The target is a GNAT family acetyltransferase from Priestia. The site is a largely helical patch of its surface, bordered by loops and the end of a strand, and the binder is a nanobody of 119 residues.

Target sequence: MNIQTFNAVYSIMEAAFPPSERRTREGQLKLLNHEQYSIKTKENENGDIVAFLASWQFPSFSFIEHIAVSSSCRGQGLGKLLIHDHLQSTNKPTILEVEPCCDDTTERRIRFYENLGFHKNDFPYMQPPLQKGEDFIPLDIMSTPSLLNDSEFSTIKEQLFREVYKLQ

Starting nanobody: QVQLQESGGGLVQAGGSLRLSCAASGSLTSDAILGWYRQAPGKLRELVAAILSGNLRYYADSVKGRFTISRDNAKNTVYLQMNSLKAEDTAVYYCNALDLIRGTLQVYWGQGTQVTVSS

Predicted structure:
Amino acid sequence: MNIQTFNAVYSIMEAAFPPSERRTREGQLKLLNHEQYSIKTKENENGDIVAFLASWQFPSFSFIEHIAVSSSCRGQGLGKLLIHDHLQSTNKPTILEVEPCCDDTTERRIRFYENLGFHKNDFPYMQPPLQKGEDFIPLDIMSTPSLLNDSEFSTIKEQLFREVYKLQ
Amino acid sequence: QVQLQESGGGLVQAGGSLRLSCAASGSLTSDAILGWYRQAPGKLRELVAAILSGNLRYYADSVKGRFTISRDNAKNTVYLQMNSLKAEDTAVYYCNALDLIRGTLQVYWGQGTQVTVSS
């Protein structure tokens, strides 16, 4: 990914996620050299980056860390296309984190993933902070094509904490 | 119930062109996403091109500038014009439709059409 494409992606990321849910620009840029991390982008007809999906590929599962659509292109199905494309590009279960349902916005987001084949798991889960000094955040784990059993959940959590969130 | 049928595949020399067609039988909503995926031997399916609602078009980087997706709503048909074909374009090409009906995503696939590009 060249620097111009990265700048476009990071701009969308800043607009879509609060600082507690994203890395600094420098931290995000360094991540592009990680073998297991990748970003897929979607362009409009003019070549502008209007959506992205950032993911990790682990031996037993894939993890969608960030997905965002520019406000100028929402409502056209880009999020649906990004996720469906991702699911076709892997033979492994796919995992994501979502805010627990507490209002219409969070309910619609959970339903959006359920419509794409994800299942909300009932395991208690706290997302570690991506930046020092931030708090753990309660989130729900969603998975496709099925719910996780206890062993699968424990393995996934350990790997996310070690590799994505760098807990030691 | 929607069925998708691809046609137009075949054998072509590198640098040549093919046009794939996908006829849909049945009713898709106006918000359905229509697209083409391909699968080379030993690889997973990859998205090649899509038409979203509002006529937004997507192309994979590997085909951008060479392939064009279009649709004819009167014929309920989606096309993939493939120009400047390369050996790495050899794959089975699948038509795909994503349609959200009453809160449930309906996913439709065609049977696939083989495209073989000889060097």
């Amino acid at each position: 990914m060249n620097i111009q494409t990265f700048n476009a992606v990071y701009s969308i990321m800043e607009a879509a996620f609060p600082p507690s849910e994203r890395r600094t620009r420098e931290g995000q840029l360094k991540l592009l050299n990680h073998e297991q991390y990748s970003i897929k982008t979607k362009e409009n007809e003019n070549g502008d980056i209007v959506a992205f999906l950032a993911s990790w590929q682990f031996p037993s599962f894939s993890f969608i860390e960030h997905i965002a659509v520019s406000s100028s292109c929402r409502g056209q199905g880009l999020g649906k296309l990004l996720i469906h494309d991702h699911l076709q590009s892997t033979n492994k279960p796919t995992i994501l984190e979502v805010e627990p349902c507490c209002d219409d916005t969070t309910e619609r987001r959970i339903r959006f993933y359920e419509n794409l084949g994800f299942h909300k798991n009932d395991f208690p889960y706290m997302q570690p902070p991506l930046q020092k000094g931030e708090d753990f955040i309660p989130l729900d784990i969603m998975s496709t094509p099925s719910l996780l059993n206890d062993s699968e959940f424990s393995t996934i959590k350990e790997q996310l904490f070690r590799e994505v969130y760098k807990l030691q | 119930q929607v069925q998708l049928q691809e046609s137009g595949g075949g054998l072509v020399q590198a640098g040549g062109s093919l046009r794939l067609s996908c006829a849909a039988s049945g009713s898709l909503t106006s918000d359905a996403i229509l697209g083409w995926y391909r699968q080379a031997p030993g690889k997973l399916r990859e998205l090649v091109a899509a038409i979203l609602s509002g006529n937004l078009r997507y192309y994979a980087d590997s085909v951008k500038g060479r392939f064009t997706i279009s649709r004819d709503n009167a014929k309920n048909t989606v096309y993939l014009q493939m120009n400047s074909l390369k050996a790495e374009d050899t794959a089975v090409y699948y038509c795909n439709a994503l349609d959200l009906i009453r809160g449930t995503l309906q996913v439709y696939w065609g049977q696939g059409t083989q495209v073989t590009v000889s060097s």

Every structure and every verdict on binding here is predicted, not measured. Numbering is sequential along each chain and follows no antibody scheme.

At the start, the nanobody's CDR2 covers target Gln76, Gly77, Leu78 and Leu81 and reaches the stretch from Lys42 to Glu45. Ile33 of CDR1 lies against target Gly77, Lys80 and Leu81, while CDR3 meets target Lys80, His84, Asn115 and Leu116. The framework takes part too, with binder Tyr37, Leu44, Leu47 and Trp109 spread along the target from Leu81 to Asn91. Each variant is made from the baseline, the best design so far, and compared with it.

The first variant combines I33Q in CDR1 with L98F in CDR3, and it ranks far worse. In the baseline, binder Ile33 rests on the target around Lys80 and binder Leu98 on target His84. The variant cannot be placed reliably, so its contacts are unknown. Either the polar glutamine or the bulkier phenylalanine could be responsible.

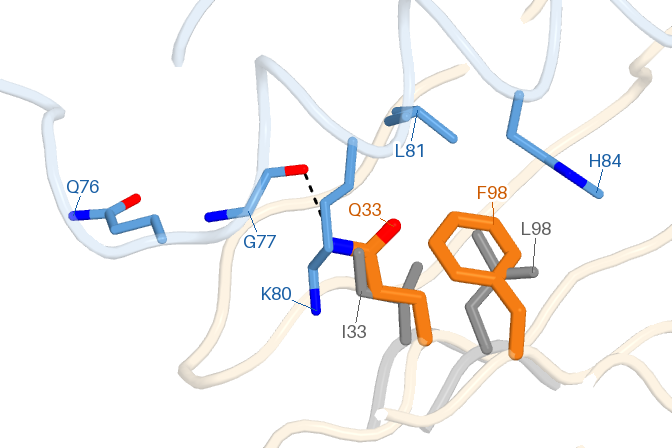
I33Q and L98F near target Gly77, Lys80, Leu81 and His84, with old side chains in gray, new ones in orange and target residues in blue. Only one of the repeated predictions is pictured each time, with dashes for its possible hydrogen bonds; some don't hold up in repeat predictions, and the text doesn't count them.

N55G in CDR2 together with V107I in CDR3 is expected to give a stronger binder. Both positions are peripheral. Binder residue 55 grazes target Glu45, and as glycine also Gln76, while residue 107 only brushes target His84 before and after. Binder Ile33 loses its packing against target Leu81. Glycine may ease the CDR2 turn, but the contacts do not explain the gain or single out either mutation. Both enter the baseline.

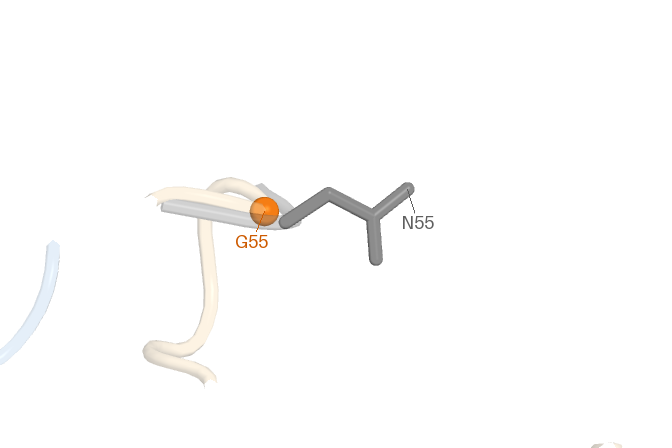
N55G in the binder's CDR2, with no target residue near enough to be drawn.

With L56F in CDR2 and G103D in CDR3, the ranking is about the same, and neither is kept. Binder Leu56 touches target Asn44 and Leu78. The larger phenylalanine also reaches Glu43 and Val50 and makes a backbone hydrogen bond to Gln76, yet the wider contact brings no net benefit. Binder Asp103 retains the glycine's backbone hydrogen bond to target Asn115, which needs no side chain.

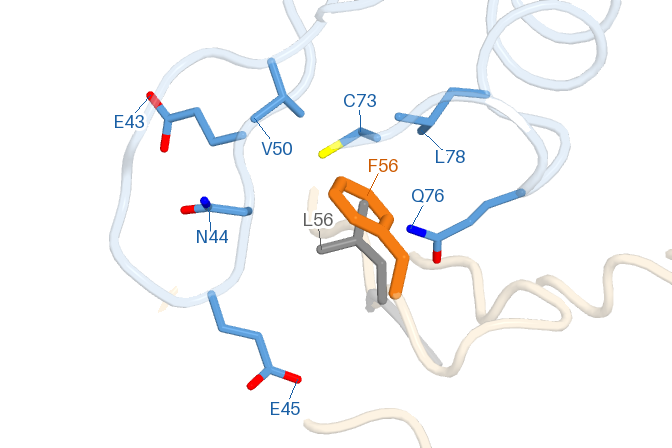
L56F among target Glu43, Asn44, Val50, Gln76 and Leu78.

Pairing L56F with L105P in CDR3 ranks far worse. Binder Phe56 packs much as it did in the previous variant, which casts suspicion on the proline. Binder Leu105 lies against target Lys80, Asn115 and Leu116, whereas Pro105 keeps only Asn115. Proline also restricts the backbone and removes its amide hydrogen, so the cost may lie in the shape of CDR3 more than in the lost packing.

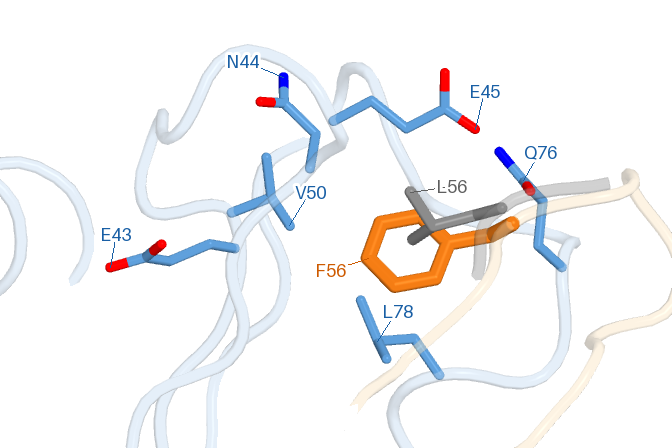
L56F beside target Glu43, Asn44, Val50 and Leu78.

L52T, alone in CDR2, is expected to make a weaker binder. Binder Leu52 spans target Gln76, Gly77, Leu78 and Leu81. Threonine gains a hydrogen bond to Gln76 but gives up the rest, and binder Tyr58 loses its hydrogen bond to target Lys42. Binder Ile33 and Leu98 pick up contact with target Leu81, but this apparently cannot replace a nonpolar side chain seated against the target's leucines.

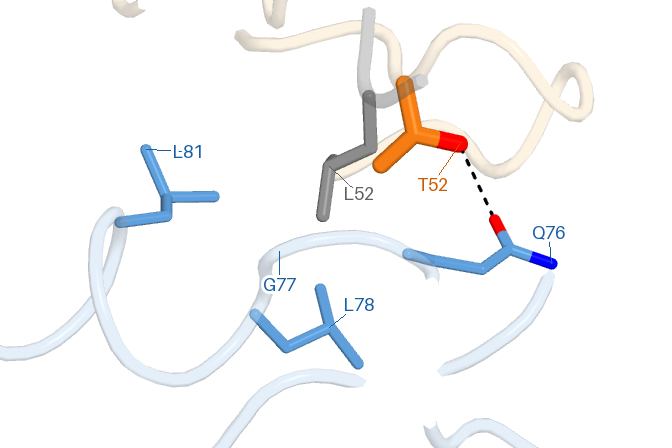
L52T with target Gln76, Gly77, Leu78 and Leu81.

The variant carrying R57Y in CDR2 and L105T in CDR3 ranks far worse. Binder residue 57 only skims target Glu43 and Glu45, whether arginine or tyrosine, though the mutation removes a positive charge near those acids. Binder Thr105 holds on to target Lys80 and Asn115 but no longer reaches Leu116. These modest contact changes do not readily explain so large a drop, and this variant cannot separate the two mutations.

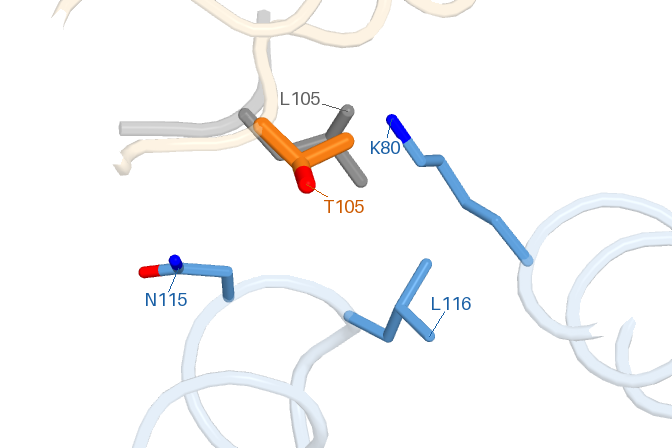
L105T next to target Lys80, Asn115 and Leu116.

On its own, L98Q is expected to produce a much weaker binder. In the baseline, binder Leu98 sits against target Lys80 and His84, in the middle of the site. With glutamine, the prediction settles on no dependable arrangement of the complex. The side chains are similar in size, so a plausible reading is that a polar amide suits this spot poorly.

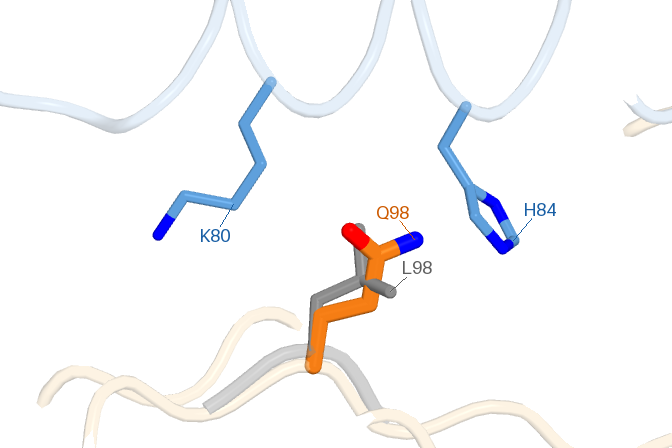
L98Q laid onto the baseline's pose, with target Lys80 and His84.

I33T in CDR1 and L52I in CDR2 together rank worse. Binder Ile33 packs against target Gly77 and Lys80, which the smaller threonine hardly reaches. Binder Ile52 keeps target Gln76 and Leu78 but loses Gly77 and Leu81. Like threonine, isoleucine branches close to the backbone, so position 52 may need leucine's shape as well as its nonpolar character, although I33T could also account for the loss.

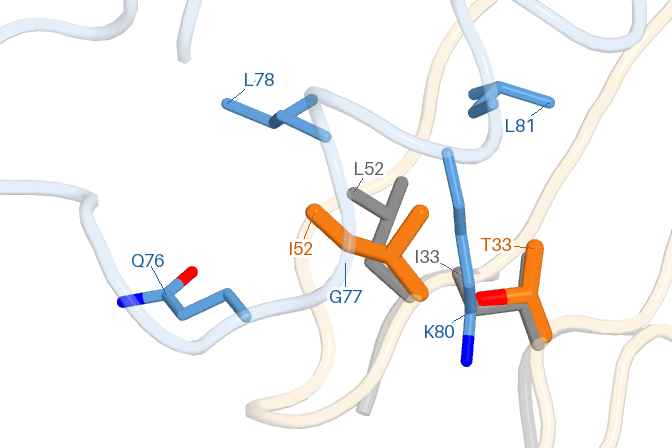
L52I and I33T facing target Gln76, Gly77, Leu78, Lys80 and Leu81.

Combining L56H with G103Q leaves the ranking essentially unchanged, and the baseline stands. Binder His56 lies against target Gln76, where leucine met Asn44 and Leu78. Binder Gln103 loses the backbone hydrogen bond to target Asn115, and binder Tyr58 switches its hydrogen bond from target Lys42 to Gln76. These edges of the interface seem able to rearrange at little net cost.

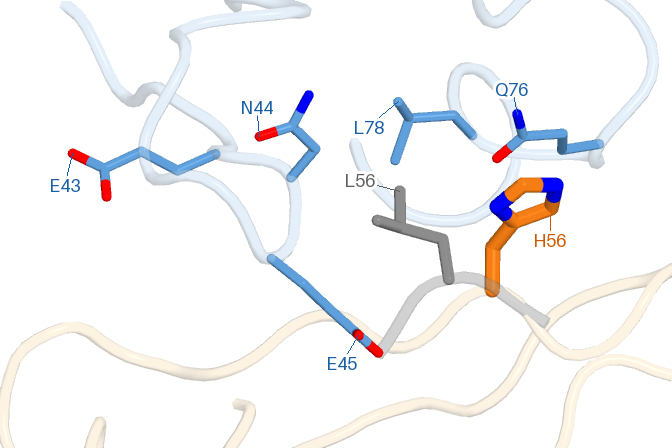
L56H near target Asn44, Gln76 and Leu78.

The single mutation L105Q ranks about level with the baseline and is not adopted. Glutamine gives up the leucine's contact with target Leu116, but still lies along Lys80 and Asn115 and adds a hydrogen bond to Lys80. Either the new bond offsets the loss or the Leu116 contact matters little.

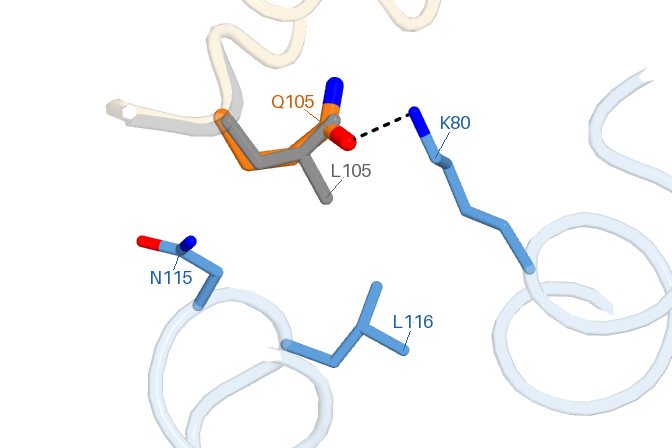
L105Q alongside target Lys80, Asn115 and Leu116.

With Y58S in CDR2, the nanobody is expected to be a stronger binder. Binder Tyr58 packs against target Lys42 and hydrogen bonds to it, while serine makes only glancing contact with Lys42 and Leu81. The gains appear elsewhere: binder Leu47 forms a backbone hydrogen bond to target Asp85, and binder Leu56 now meets target Glu45. Removing the ring may let its neighbours settle more closely, which could be worth more than the ring's own contacts. Y58S joins the baseline.

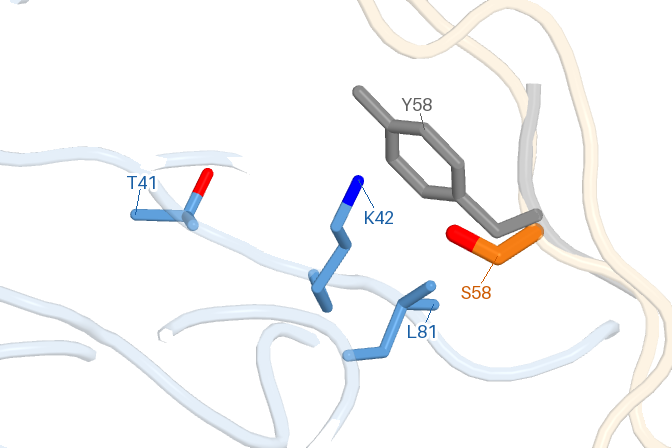
Y58S with target Thr41, Lys42 and Leu81.

Next come S53D in CDR2 and L98R in CDR3, which together rank far worse. Binder Ser53 hydrogen bonds to the backbone of target Gly75 and Gln76, and there is no trustworthy model of the variant to compare it with. Arginine at binder position 98 would put a positive charge beside target Lys80. Given L98Q, that is a likely cause, though the aspartate may contribute.

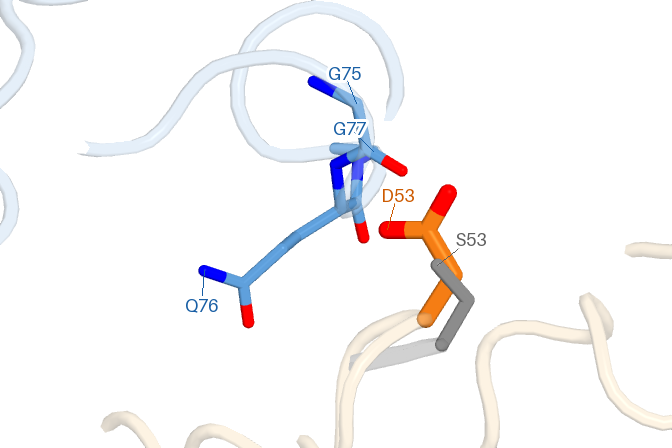
S53D laid onto the baseline's pose, with target Gly75, Gln76 and Gly77.

R57T in CDR2 ranks worse. Binder Arg57 is only in marginal contact with target Glu45, and threonine is similarly distant from Glu43. However, the contacts that arrived with Y58S both disappear: binder Leu47 with target Asp85, and binder Leu56 with target Glu45. The arginine may help hold CDR2 toward this acidic stretch, since opposite charges attract without close packing.

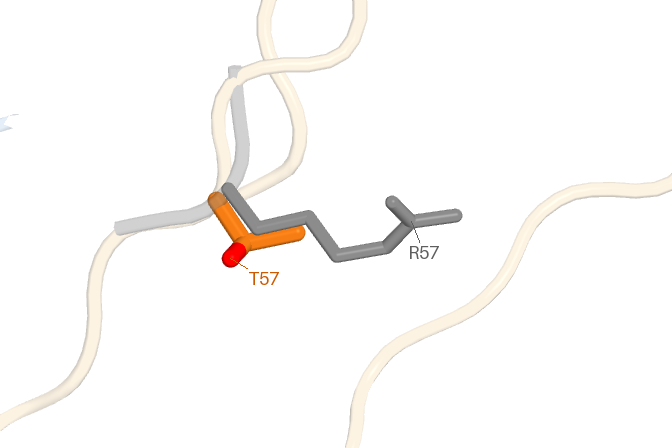
R57T in the binder, with no target residue within drawing distance.

A much weaker binder is expected from S58L in CDR2 plus L98I in CDR3. Binder Leu58 restores packing against target Lys42, while binder Leu52 loses target Gly77 and binder Leu56 loses target Glu45. Binder Ile98 touches target Lys80 and His84 just as leucine does. Renewed bulk at 58, altered branching at 98 or both may be at fault, and the contacts do not settle which.

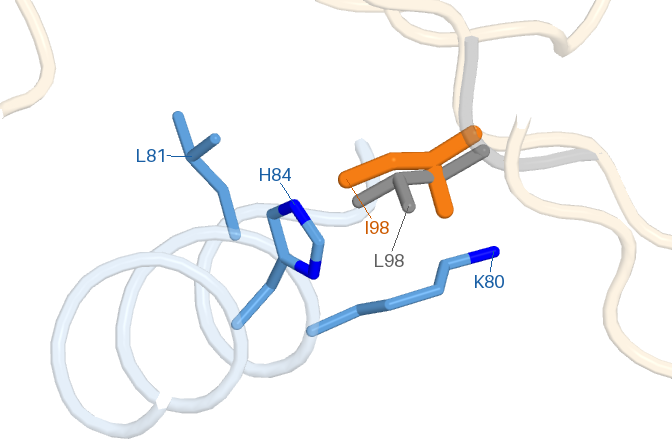
L98I beside target Lys80, Leu81 and His84.

L100E in CDR3 ranks better. In the baseline, binder Leu100 scarcely reaches target Lys80 and Asn115. Glutamate forms a salt bridge with Lys80, and as the only mutation it takes the credit. It probably complements binder Ile33, Leu98 and Leu105, which pack around that lysine but offer nothing to its charged tip. L100E is carried forward.

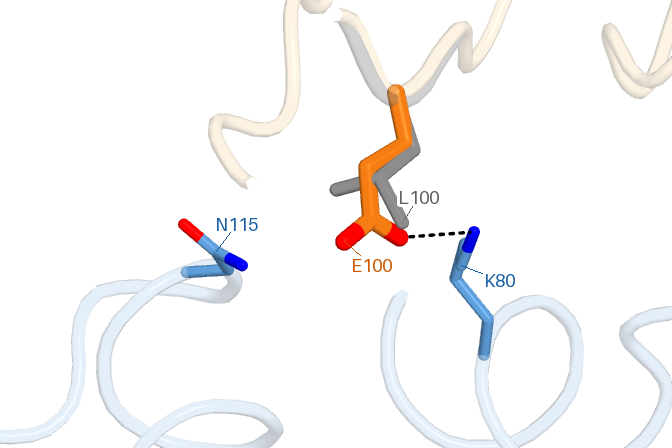
L100E with target Lys80 and Asn115.

The L98D variant is expected to be a far weaker binder. Aspartate makes a hydrogen bond to target His84 but loses the leucine's packing against both Lys80 and His84. An acid therefore helps at binder position 100 and hurts at 98, although both lie near the same lysine. The likely difference is that Leu100 contributed little, whereas Leu98 supplies nonpolar contact at a spot where a charge would be costly to shield from water.

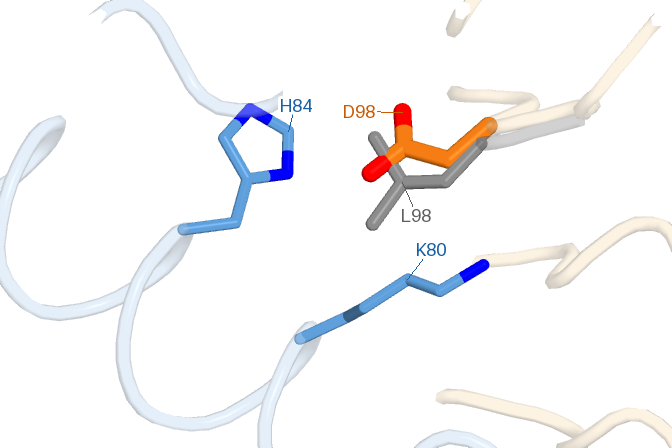
L98D next to target Lys80 and His84.

S53Y and G54Y, adjacent in CDR2, make no appreciable difference to the ranking and are not kept. Binder Tyr53 preserves the bond between its backbone and that of target Gln76, but loses the serine's side-chain hydrogen bond. In exchange it packs against target Gln76 and Gly77 and hydrogen bonds to Lys80. Binder Tyr54 stays at the fringe, near target Gly75 and Gln76. There seems to be room for both rings, with no net reward.

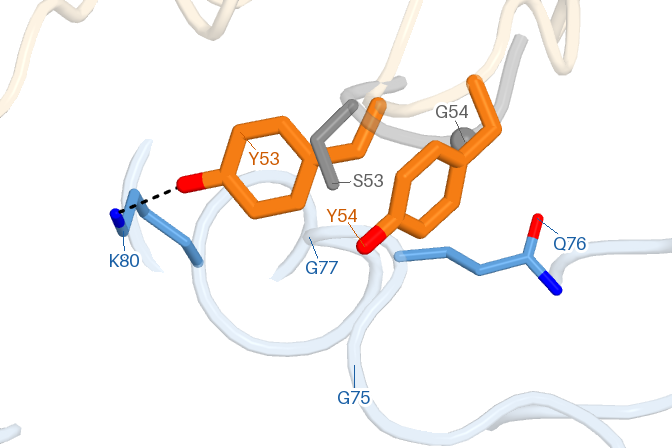
S53Y and G54Y near target Gly75, Gln76, Gly77 and Lys80.

L105T by itself ranks about the same as the baseline and is left out. Threonine keeps target Asn115 and loses Lys80 and Leu116, so that packing appears dispensable here. Proline lost the same contacts, which supports a backbone explanation for its result. The earlier drop with R57Y and L105T now points more toward R57Y, although the baseline has changed in between.

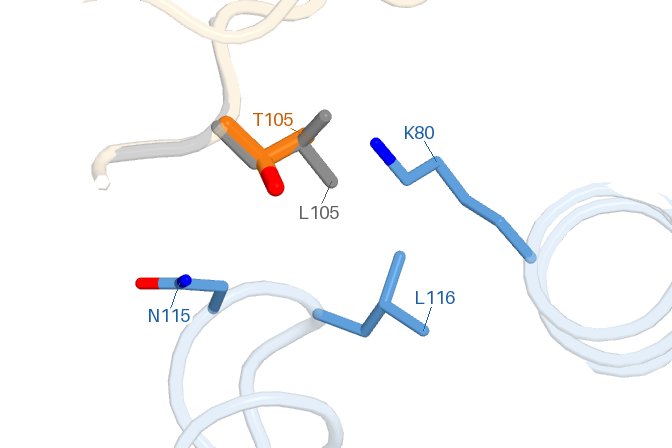
L105T with target Lys80, Asn115 and Leu116.

The best design overall carries N55G, Y58S, L100E and V107I. It ranks far better than the starting nanobody, and its interface is predicted with confidence.

Final nanobody: QVQLQESGGGLVQAGGSLRLSCAASGSLTSDAILGWYRQAPGKLRELVAAILSGGLRSYADSVKGRFTISRDNAKNTVYLQMNSLKAEDTAVYYCNALDEIRGTLQIYWGQGTQVTVSS

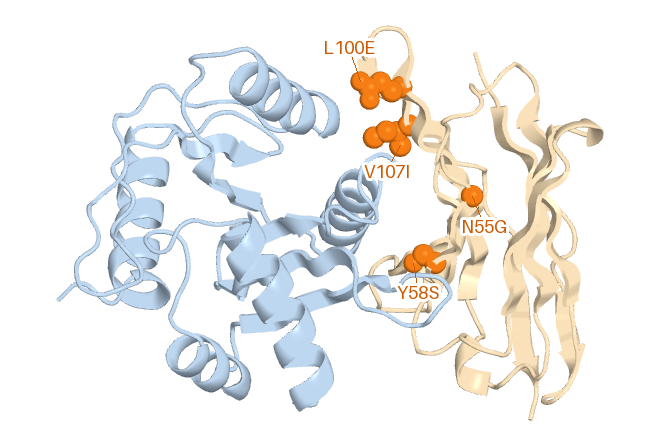
The whole final complex, with the target in pale blue, the binder in pale orange and the side chains that differ from the start as orange spheres.

Against this target, the predictions favor a nonpolar centre with matching charges around it. Leucine is preferred at binder position 98, against target Lys80 and His84, and at position 52, over target Gln76, Gly77, Leu78 and Leu81. Around these, the favored design has glutamate at 100 for target Lys80, arginine at 57 for target Glu45, with which it forms a salt bridge in the final model, and a small serine at 58. Binder Gly55 and Ile107 are supported only as a pair, and Ile33 is best retained, though it is never changed alone. Framework residues Tyr37, Leu44, Leu47 and Trp109 supply further packing and Lys64 pairs with target Glu43, but none is tested by mutation.

Binder positions 53, 54, 56, 103 and 105 accept some quite different side chains without a predicted gain. The predictions argue against polar or charged residues at 98 and threonine at 52 or 57, and less directly against isoleucine at 52, bulk at 58 and proline at 105. Above all, they disfavor trading the packing of a central leucine for a new hydrogen bond.